Substitutions in an antibody Fv directed at a DUF6883 domain-containing protein

The target was a bacterial DUF6883 domain-containing protein: MKLPKDAVISQDKLLRYLLLPREENDKARFLALAGYTLANWEVLEYDLRQLIAKREVSGVEASPFGTKYEVRGSLTGPNGKVLHVVTVWIKLEATGETRFVTLFPDREVAR

The starting Fv, numbered sequentially along each chain, was: VH: QVQLVQSGAEVKKPGSSVKVSCKASGGSLELQAIHWVRQAPGQGLEWIGRIVLVNGTTNYNQKFKGRATITADKSTSTAYMELSSLRSEDTAVYYCARYDLDYLMQLGYWGQGTLVTVSS VL: QIQLTQSPSSLSASVGDRVTITCSASSSVNYVYWYQQKPGKAPKAWIYYTNSLQSGVPSRFSGSGSGTDYTLTISSLQPEDFATYYCQQSSATPETFGGGTKVEIK

Here is the predicted structure of the unmutated complex.
């Protein structure tokens, strides 16, 4: 099973959450290892869309808002470094919209 | 830093009710739920229930069914938990905690706690 | 309802020790979440999705597990790690917490 191609990745999620350069932002530091920055945020959006286009759902979990989906894979960033990630998406029960929630390192890869 | 501010401590008699408020500041209500968790002195954490802020949908621990009522006021970003028919074993610190789906923050923000003491 | 059993309920260890806390579920869950609580304070989210550290959590903490058996490990215990640790599941309603593991520094 794959997520729909038209899944929403909000600009606020990229600019104000994942890539915001703050001292306490572990996600921005993680993504920066592969060269993802605020300045090239569109590359991260594109790479996340490619991830769900190529990879199947690896996990499913119910929530009070709808169904959460996990998609595991890799991101090859602007500097050529590969990050192994778990991405989380939600299909909202109220609207049927599928949207990006977050990502974090896939710590079970390359053990 | 706490982003949830709870109402003050209360002393109640058995058989009465208590209503604890929890004001959430900042953020969108669309993908947030407020959970209520209590902790009796020297004891662990016990989940009471939750409310989804955008539509008012609630879920309760059956242990509290009929006694706990969780509500929210979207205009003030405030959730409430009312517990009726109080008993001495209801003496606890009552926490509100925020689940934020947008960031996968499973109970990532907690209020300061509200001590409710039930004594005759 | 899914019961979570933490072990041990308390432990004493020296600075620098490796500490392992277990959380066993009465039926399979997808993920476990961990919280740290210090006396007189609200719990803090510590580990989410079984093995991912919340922002600001030191790298000496790790989580692992699947199905019914989960662990939190502190590779080299520090004095600031004195706290009670709780696991949680949210796969089923009601959501449930483990009974807690109190970690004391010798």
């Amino acid at each position: 099973m794959k997520l729909p191609k038209d899944a929403v990745i909000s600009q606020d999620k990229l600019l104000r959450y994942l890539l915001l350069p703050r001292e306490e932002n572990d996600k921005a530091r993680f993504l920066a290892l592969a060269g993802y920055t605020l300045a090239n945020w569109e590359v991260l959006e594109y790479d996340l869309r490619q991830l769900i286009a190529k990879r199947e759902v690896s996990g499913v979990e119910a929530s009070p808002f709808g169904t959460k989906y996990e998609v595991r894979g890799s991101l090859t960033g602007p500097n050529g470094k590969v990050l192994h990630v778990v991405t989380v998406w939600i299909k909202l029960e109220a609207t049927g919209e599928t949207r990006f929630v977050t990502l974090f390192p896939d710590r079970e890869v390359a053990r | 830093q706490v982003q949830l501010v709870q109402s003050g401590a209360e002393v109640k008699k058995p058989g009465s009710s208590v209503k604890v408020s929890c004001k959430a500041s900042g953020g969108s209500l669309e993908l947030q739920a407020i959970h209520w968790v209590r902790q009796a002195p020297g004891q662990g954490l016990e989940w009471i229930g939750r409310i989804v802020l955008v539509n008012g949908t609630t879920n309760y621990n059956q242990k509290f069914k009929g006694r706990a009522t969780i509500t929210a006021d979207k205009s003030t970003s405030t959730a409430y938990m009312e517990l009726s028919s109080l008993r001495s074993e209801d003496t606890a610190v009552y926490y509100c905690a925020r689940y934020d789906l947008d960031y996968l923050m499973q109970l990532g923000y907690w209020g300061q706690g509200t001590l409710v003491t039930v004594s005759s | 309802q899914i019961q979570l059993t933490q072990s041990p309920s308390s432990l004493s260890a020296s600075v620098g020790d490796r500490v392992t806390i277990t959380c066993s579920a009465s039926s399979s869950v997808n993920y476990v979440y961990w919280y740290q609580q210090k006396p007189g304070k609200a719990p803090k989210a510590w580990i989410y999705y079984t093995n991912s550290l919340q922002s600001g959590v030191p790298s000496r903490f790790s989580g692992s597990g699947s199905g019914t058996d989960y662990t939190l490990t502190i590779s080299s215990l520090q004095p600031e790690d004195f706290a009670t640790y709780y696991c949680q599941q949210s796969s089923a309603t009601p959501e449930t917490f483990g009974g807690g593991t109190k970690v004391e520094i010798k």

All structures and binding effects described here, however plausible, were computed and not measured.

(1) The first candidate combined heavy E30A, V52I and Y103F with light Y48I, and gave a large predicted loss against the start. Heavy E30 had grazed target F65, heavy V52 had rested on target P64 and F65, and heavy Y103 on target Y17. Light Y48 had hydrogen-bonded to target K27 and lain against target F104. The candidate could not be placed reliably on the target, so no single substitution could be blamed. The start remained the working design.

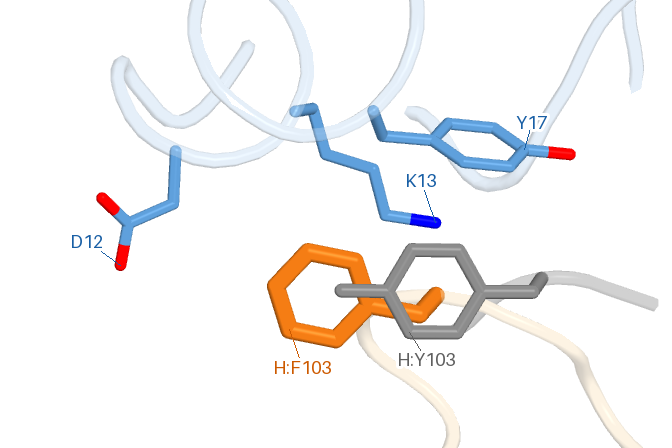
Heavy Y103F beside target D12, K13 and Y17, with the old side chain in gray, the new one in orange and target residues in blue. Each close-up shows one of several predicted models, with close polar atoms joined by dashes; the text goes by what most predictions agree on, which may be fewer bonds.

(2) Heavy V52I, Y103I and L104E, together with light Y31K, produced a predicted gain and became the working design. The isoleucines kept their predecessors' contacts, heavy I52 with target P64 and F65 and heavy I103 with target Y17. At heavy 104, glutamate gave up target V88 for a salt bridge to target K68, while light K31 exchanged a hydrogen bond to target E70 for a salt bridge to target E61. Charge pairing may have helped, but the individual contributions were not separated.

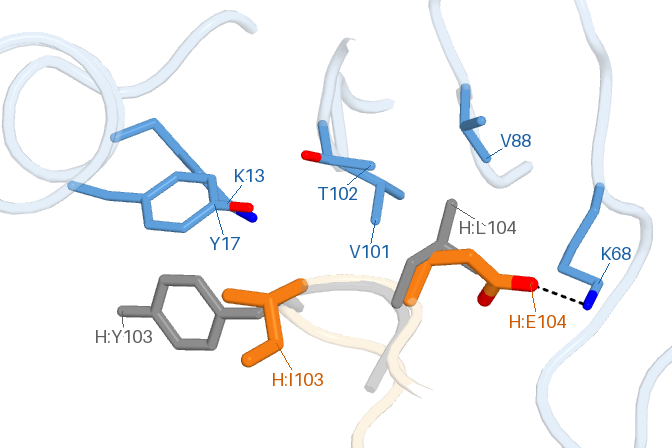
Heavy L104E and Y103I among target Y17, K68, V88 and T102.

(3) Heavy E104L, which restored the leucine alone, brought a further predicted gain and was kept. The salt bridge to target K68 gave way to packing against target V88 and F104, and contact with target T102 persisted. In this pose, covering nonpolar surface was apparently worth more than pairing charges. Elsewhere, heavy E30 formed a salt bridge with target R99, and light K31 lost its bridge to target E61.

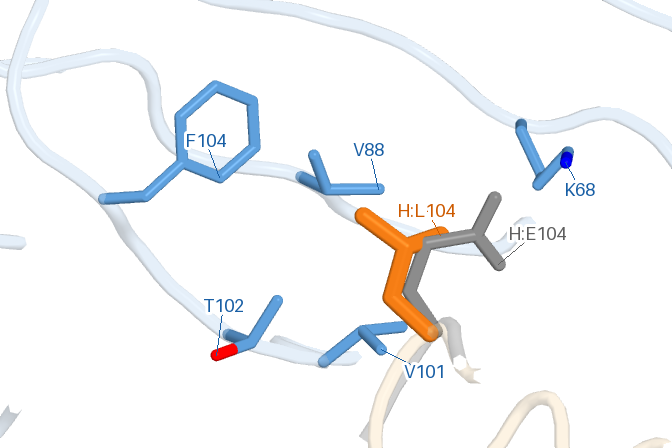
Heavy E104L with target K68, V88, T102 and F104.

(4) Pairing heavy L101E with light K31Y led to a predicted gain, and both were carried forward. Heavy L101 had lain against target F65, K68 and I90, whereas the glutamate only brushed target K13. Light Y31 replaced the lysine's salt bridge to target E70 with a hydrogen bond and packed against target E70 and F104. The pose also shifted, bringing heavy M105 and light Y49 to target K68 and heavy D102 to target Y17, while heavy L104 left target V88 and T102. The benefit may have come from this rearrangement as much as from either side chain.

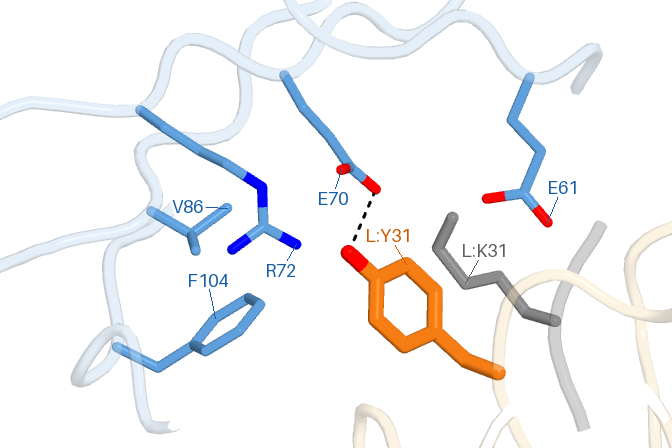
Light K31Y near target E61, E70 and F104.

(5) A candidate carrying light Y48Q and N51S registered a predicted gain and became the working design. Both positions loosened their hold: the framework residue light 48 lost its hydrogen bond to target K27, and light 51 in CDR-L2 kept only a faint contact with target R107. Meanwhile, light Y49 settled against target K68 and V88, and heavy I103 against target T102. The smaller side chains may have let these residues sit closer to the target's strands.

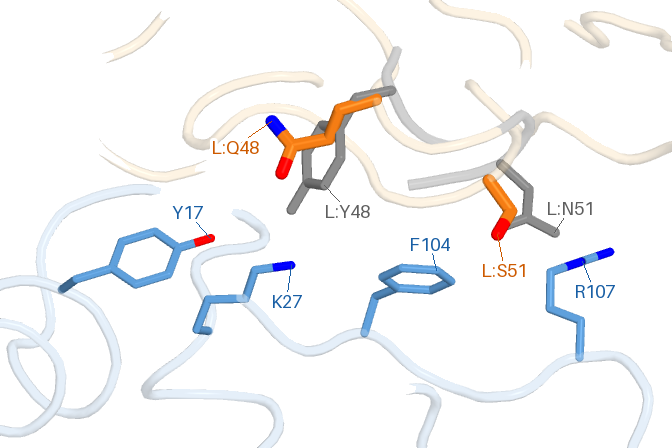
Light N51S and Y48Q with target Y17, K27, F104 and R107.

(6) Heavy D102M, in CDR-H3, resulted in a predicted loss and was not kept. Methionine preserved the backbone hydrogen bond to target K13 and the contact with target Y17, and added packing against K13, but could not replace the aspartate's salt bridge to target R16. Light-chain contacts with target E24 and N25 also disappeared. This basic, helical patch seemed to suit a carboxylate better than a nonpolar chain.

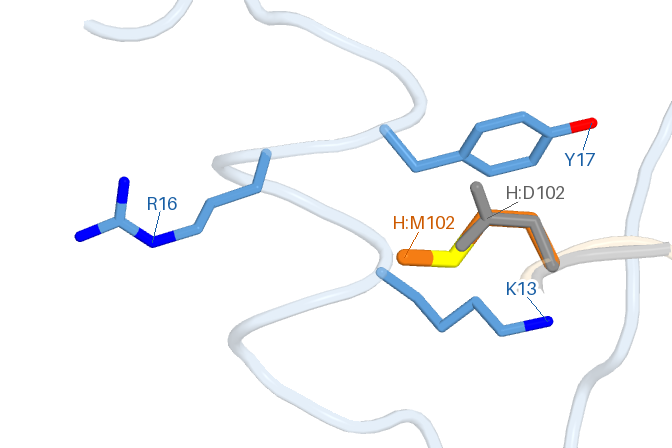
Heavy D102M beside target K13, R16 and Y17.

(7) With heavy L31R and Y99V, the predicted loss was large, and the working design stood. Heavy L31 had covered target F65 and L92; the arginine instead put a positive charge near target R99. Heavy V99 scarcely reached target F65, against which the tyrosine had packed. The salt bridges to target R99 and R16 were also lost. Charge repulsion and poorer coverage of F65 were both plausible causes.

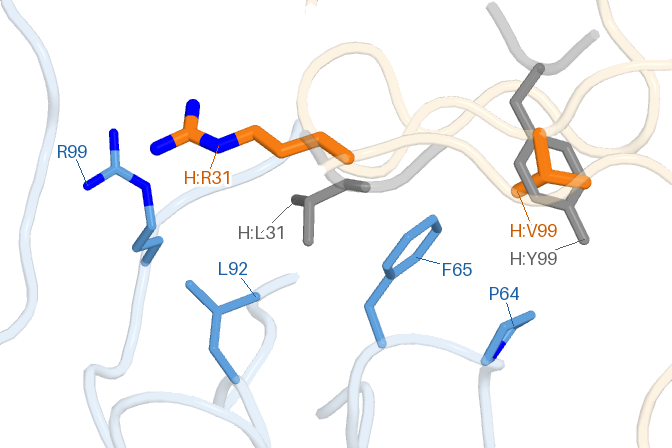
Heavy L31R and Y99V around target P64, F65, L92 and R99.

(8) Heavy I52M and L104V together caused a predicted loss and were set aside. Heavy M52 touched target P64 and F65 as the isoleucine had, and heavy 104 moved from target V101 to F65. These local contacts explained little. The altered shapes may have disturbed other residues, since heavy D102 lost its bridge to target R16 and light Y49 its packing against target K68.

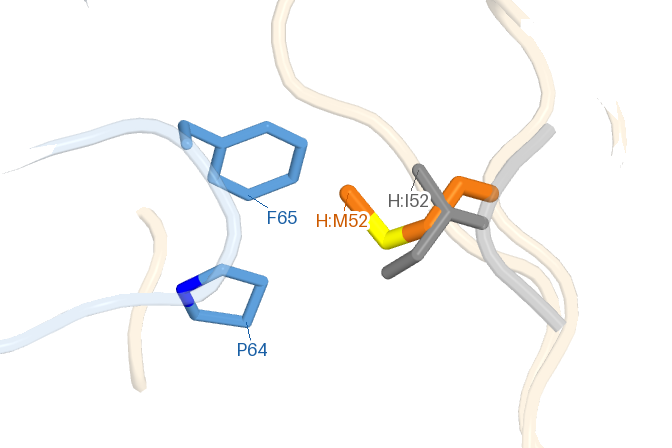
Heavy I52M next to target P64 and F65.

(9) The single substitution heavy D102A incurred a large predicted loss, so the aspartate stayed. Alanine retained the backbone hydrogen bond to target K13 but neither the salt bridge to target R16 nor the packing against target Y17. Heavy E30 also parted from target R99. Methionine had kept the Y17 contact and cost less, which suggested that both charge and side-chain packing mattered here.

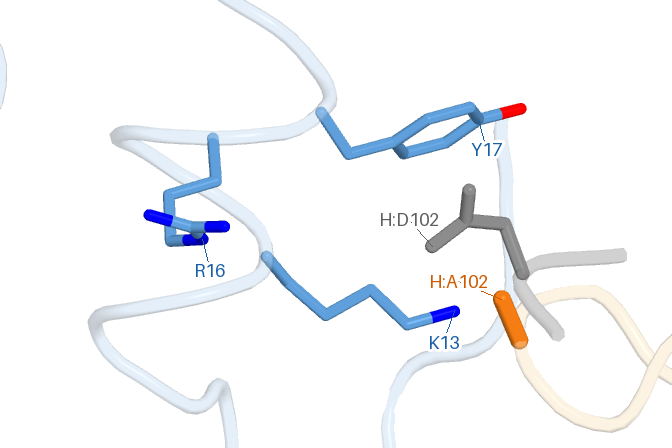
Heavy D102A with target K13, R16 and Y17.

(10) Heavy Y99F and L104I were combined with light Y49R and S90Y, for a large predicted loss, and none was adopted. No dependable pose emerged. In the working design, heavy Y99 and L104 had touched target F65 and V101 respectively, and light S90 had skimmed target E61. Light Y49 had hydrogen-bonded to target K68 and spread across target V88, T102 and F104. An arginine beside that lysine might have been repelled, although the other substitutions could also have been responsible.

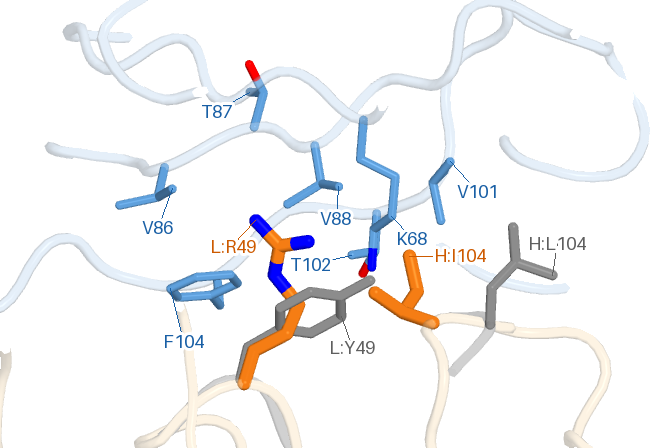
Light Y49R and heavy L104I, laid onto the working design's pose, with target K68, V88, V101, T102 and F104.

(11) Heavy I52V with light Y31R also showed a large predicted loss and was discarded. The shorter heavy V52 held target F65 but not P64. Light R31 replaced the tyrosine's hydrogen bond to target E70 with salt bridges to target E61 and E70. However, packing was lost between heavy M105 and target P64, light N30 and target E61, and light Y49 and target K68. The new charge pairs apparently did not compensate for the looser fit.

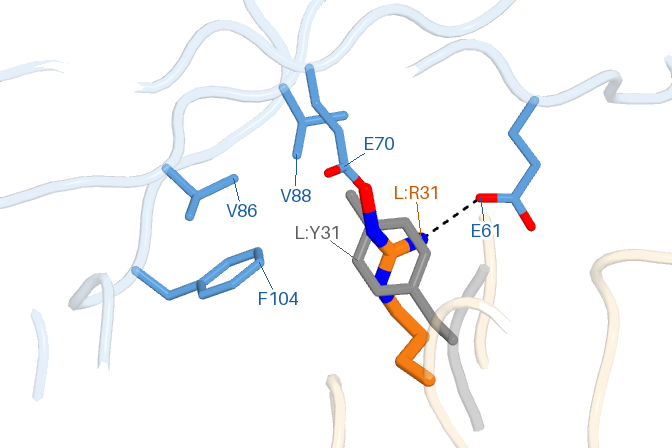
Light Y31R near target E61, E70, V88 and F104.

(12) Introducing heavy L31E and N55T gave a large predicted loss, leaving the working design unchanged. Heavy E31 formed a salt bridge with target R99 in place of the leucine's packing against target F65 and L92, while heavy E30 and D102 lost their bridges to target R99 and R16. Heavy 55 made no lasting contact in either form. Position 31 was therefore the likelier cause, and both charges tried there were consistent with a preference for a nonpolar residue.

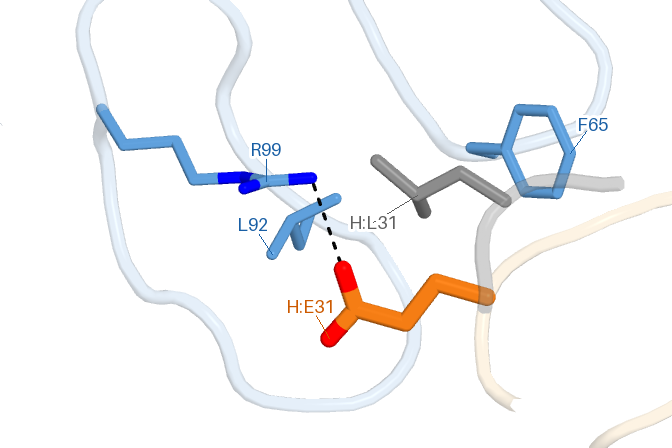
Heavy L31E beside target F65, L92 and R99.

(13) For heavy D102G with light Y33H, the outcome was a large predicted loss, and neither was retained. Heavy G102 had no stable contact with target K13, R16 or Y17, even through its backbone, and light H33 lost the tyrosine's marginal contact with target K68. The pose moved, drawing heavy I103 to target F65 and V101 and separating heavy R50 from target P64. Glycine may have made CDR-H3 more flexible as well as removing its anchor.

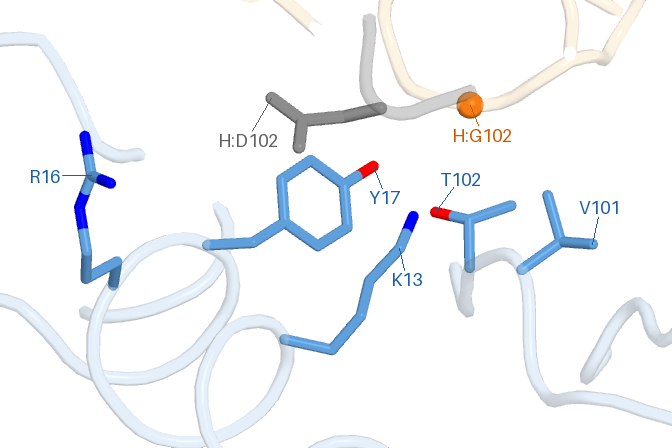
Heavy D102G with target K13, R16, Y17, V101 and T102.

(14) Light Y31A and Y49L together led to a large predicted loss, and both tyrosines were kept. Neither replacement could supply the side-chain hydrogen bonds from light Y31 to target E70 and from light Y49 to target K68. Leucine also lacked the flat ring that had covered target V88, T102 and F104. These were likely reasons, but the modelled complex was too uncertain to show new contacts.

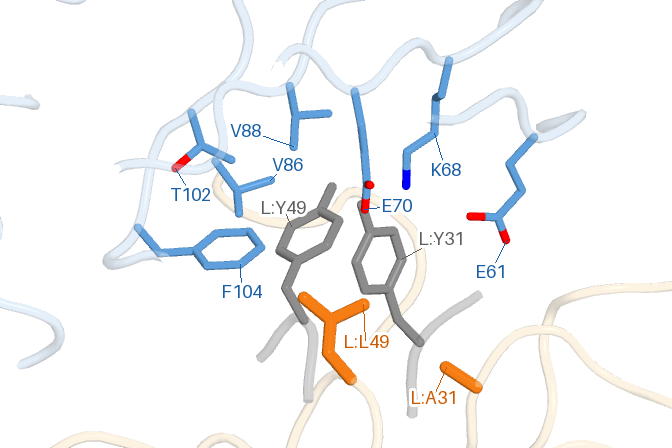
Light Y49L and Y31A among target K68, E70, V88, T102 and F104.

(15) Heavy Q32I and I52V, with light Q48Y and S52Y, yielded a predicted loss and were not carried forward. Contacts at the two heavy positions were essentially unchanged. Light Y48 regained its hydrogen bond to target K27, while light Y52 gave up the serine's bond to K27, stayed on target F104, reached target R107 and hydrogen-bonded to the backbone of target P105. Yet heavy D102 lost its bonds to target K13 and R16, and heavy I103 left target T102. The added light-chain contacts may have come at the expense of CDR-H3.

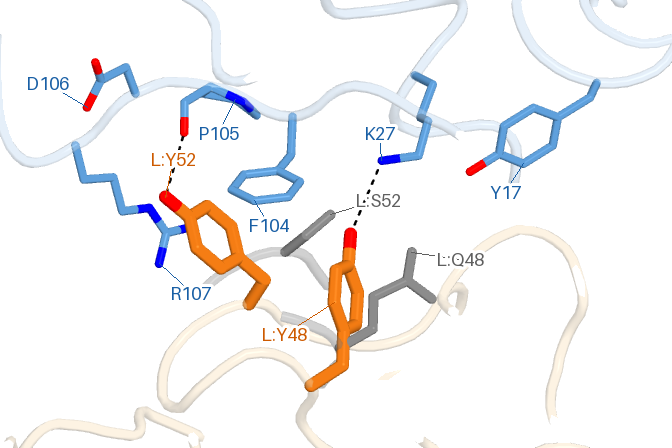
Light S52Y and Q48Y with target K27, F104, P105 and R107.

The best design overall was candidate 5, which had a confidently modelled interface and a large predicted gain over the start. It differed from the start by heavy V52I, L101E and Y103I and light Y48Q and N51S.

Its sequence was: VH: QVQLVQSGAEVKKPGSSVKVSCKASGGSLELQAIHWVRQAPGQGLEWIGRIILVNGTTNYNQKFKGRATITADKSTSTAYMELSSLRSEDTAVYYCARYDEDILMQLGYWGQGTLVTVSS VL: QIQLTQSPSSLSASVGDRVTITCSASSSVNYVYWYQQKPGKAPKAWIQYTSSLQSGVPSRFSGSGSGTDYTLTISSLQPEDFATYYCQQSSATPETFGGGTKVEIK

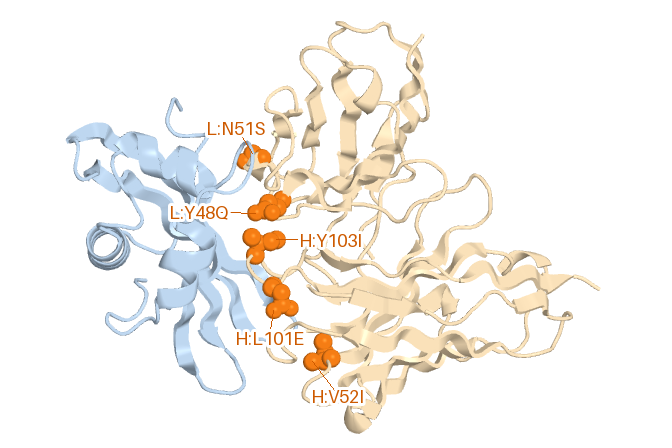
The whole final complex, with the target in pale blue, the binder in pale orange and the side chains that differ from the start as orange spheres.

Taken together, the predictions favored a binder that engaged three parts of this target. At the helical patch of target K13, R16 and Y17, they favored aspartate at heavy 102, a preference directly supported by single substitutions. Around target P64, F65 and L92, they favored nonpolar or aromatic cover from heavy L31, I52, Y99 and M105, with heavy E30 pairing with target R99 nearby. Across the strands bearing target K68, E70, V88, T102 and F104, they favored tyrosines at light 31 and 49, which can both pack and hydrogen-bond, and leucine over glutamate at heavy 104. Smaller polar residues at light 48, 51 and 52 accompanied the best fit. Apart from those at heavy 102 and 104, these preferences were inferred from combined substitutions or from contacts alone.

The predictions argued against removing the heavy 102 carboxylate, charging heavy 31, reducing the cover over target F65, or replacing the light 31 and 49 tyrosines in the final pose. A new salt bridge or hydrogen bond was not enough for a predicted gain when it came with a poorer fit across the rest of the interface.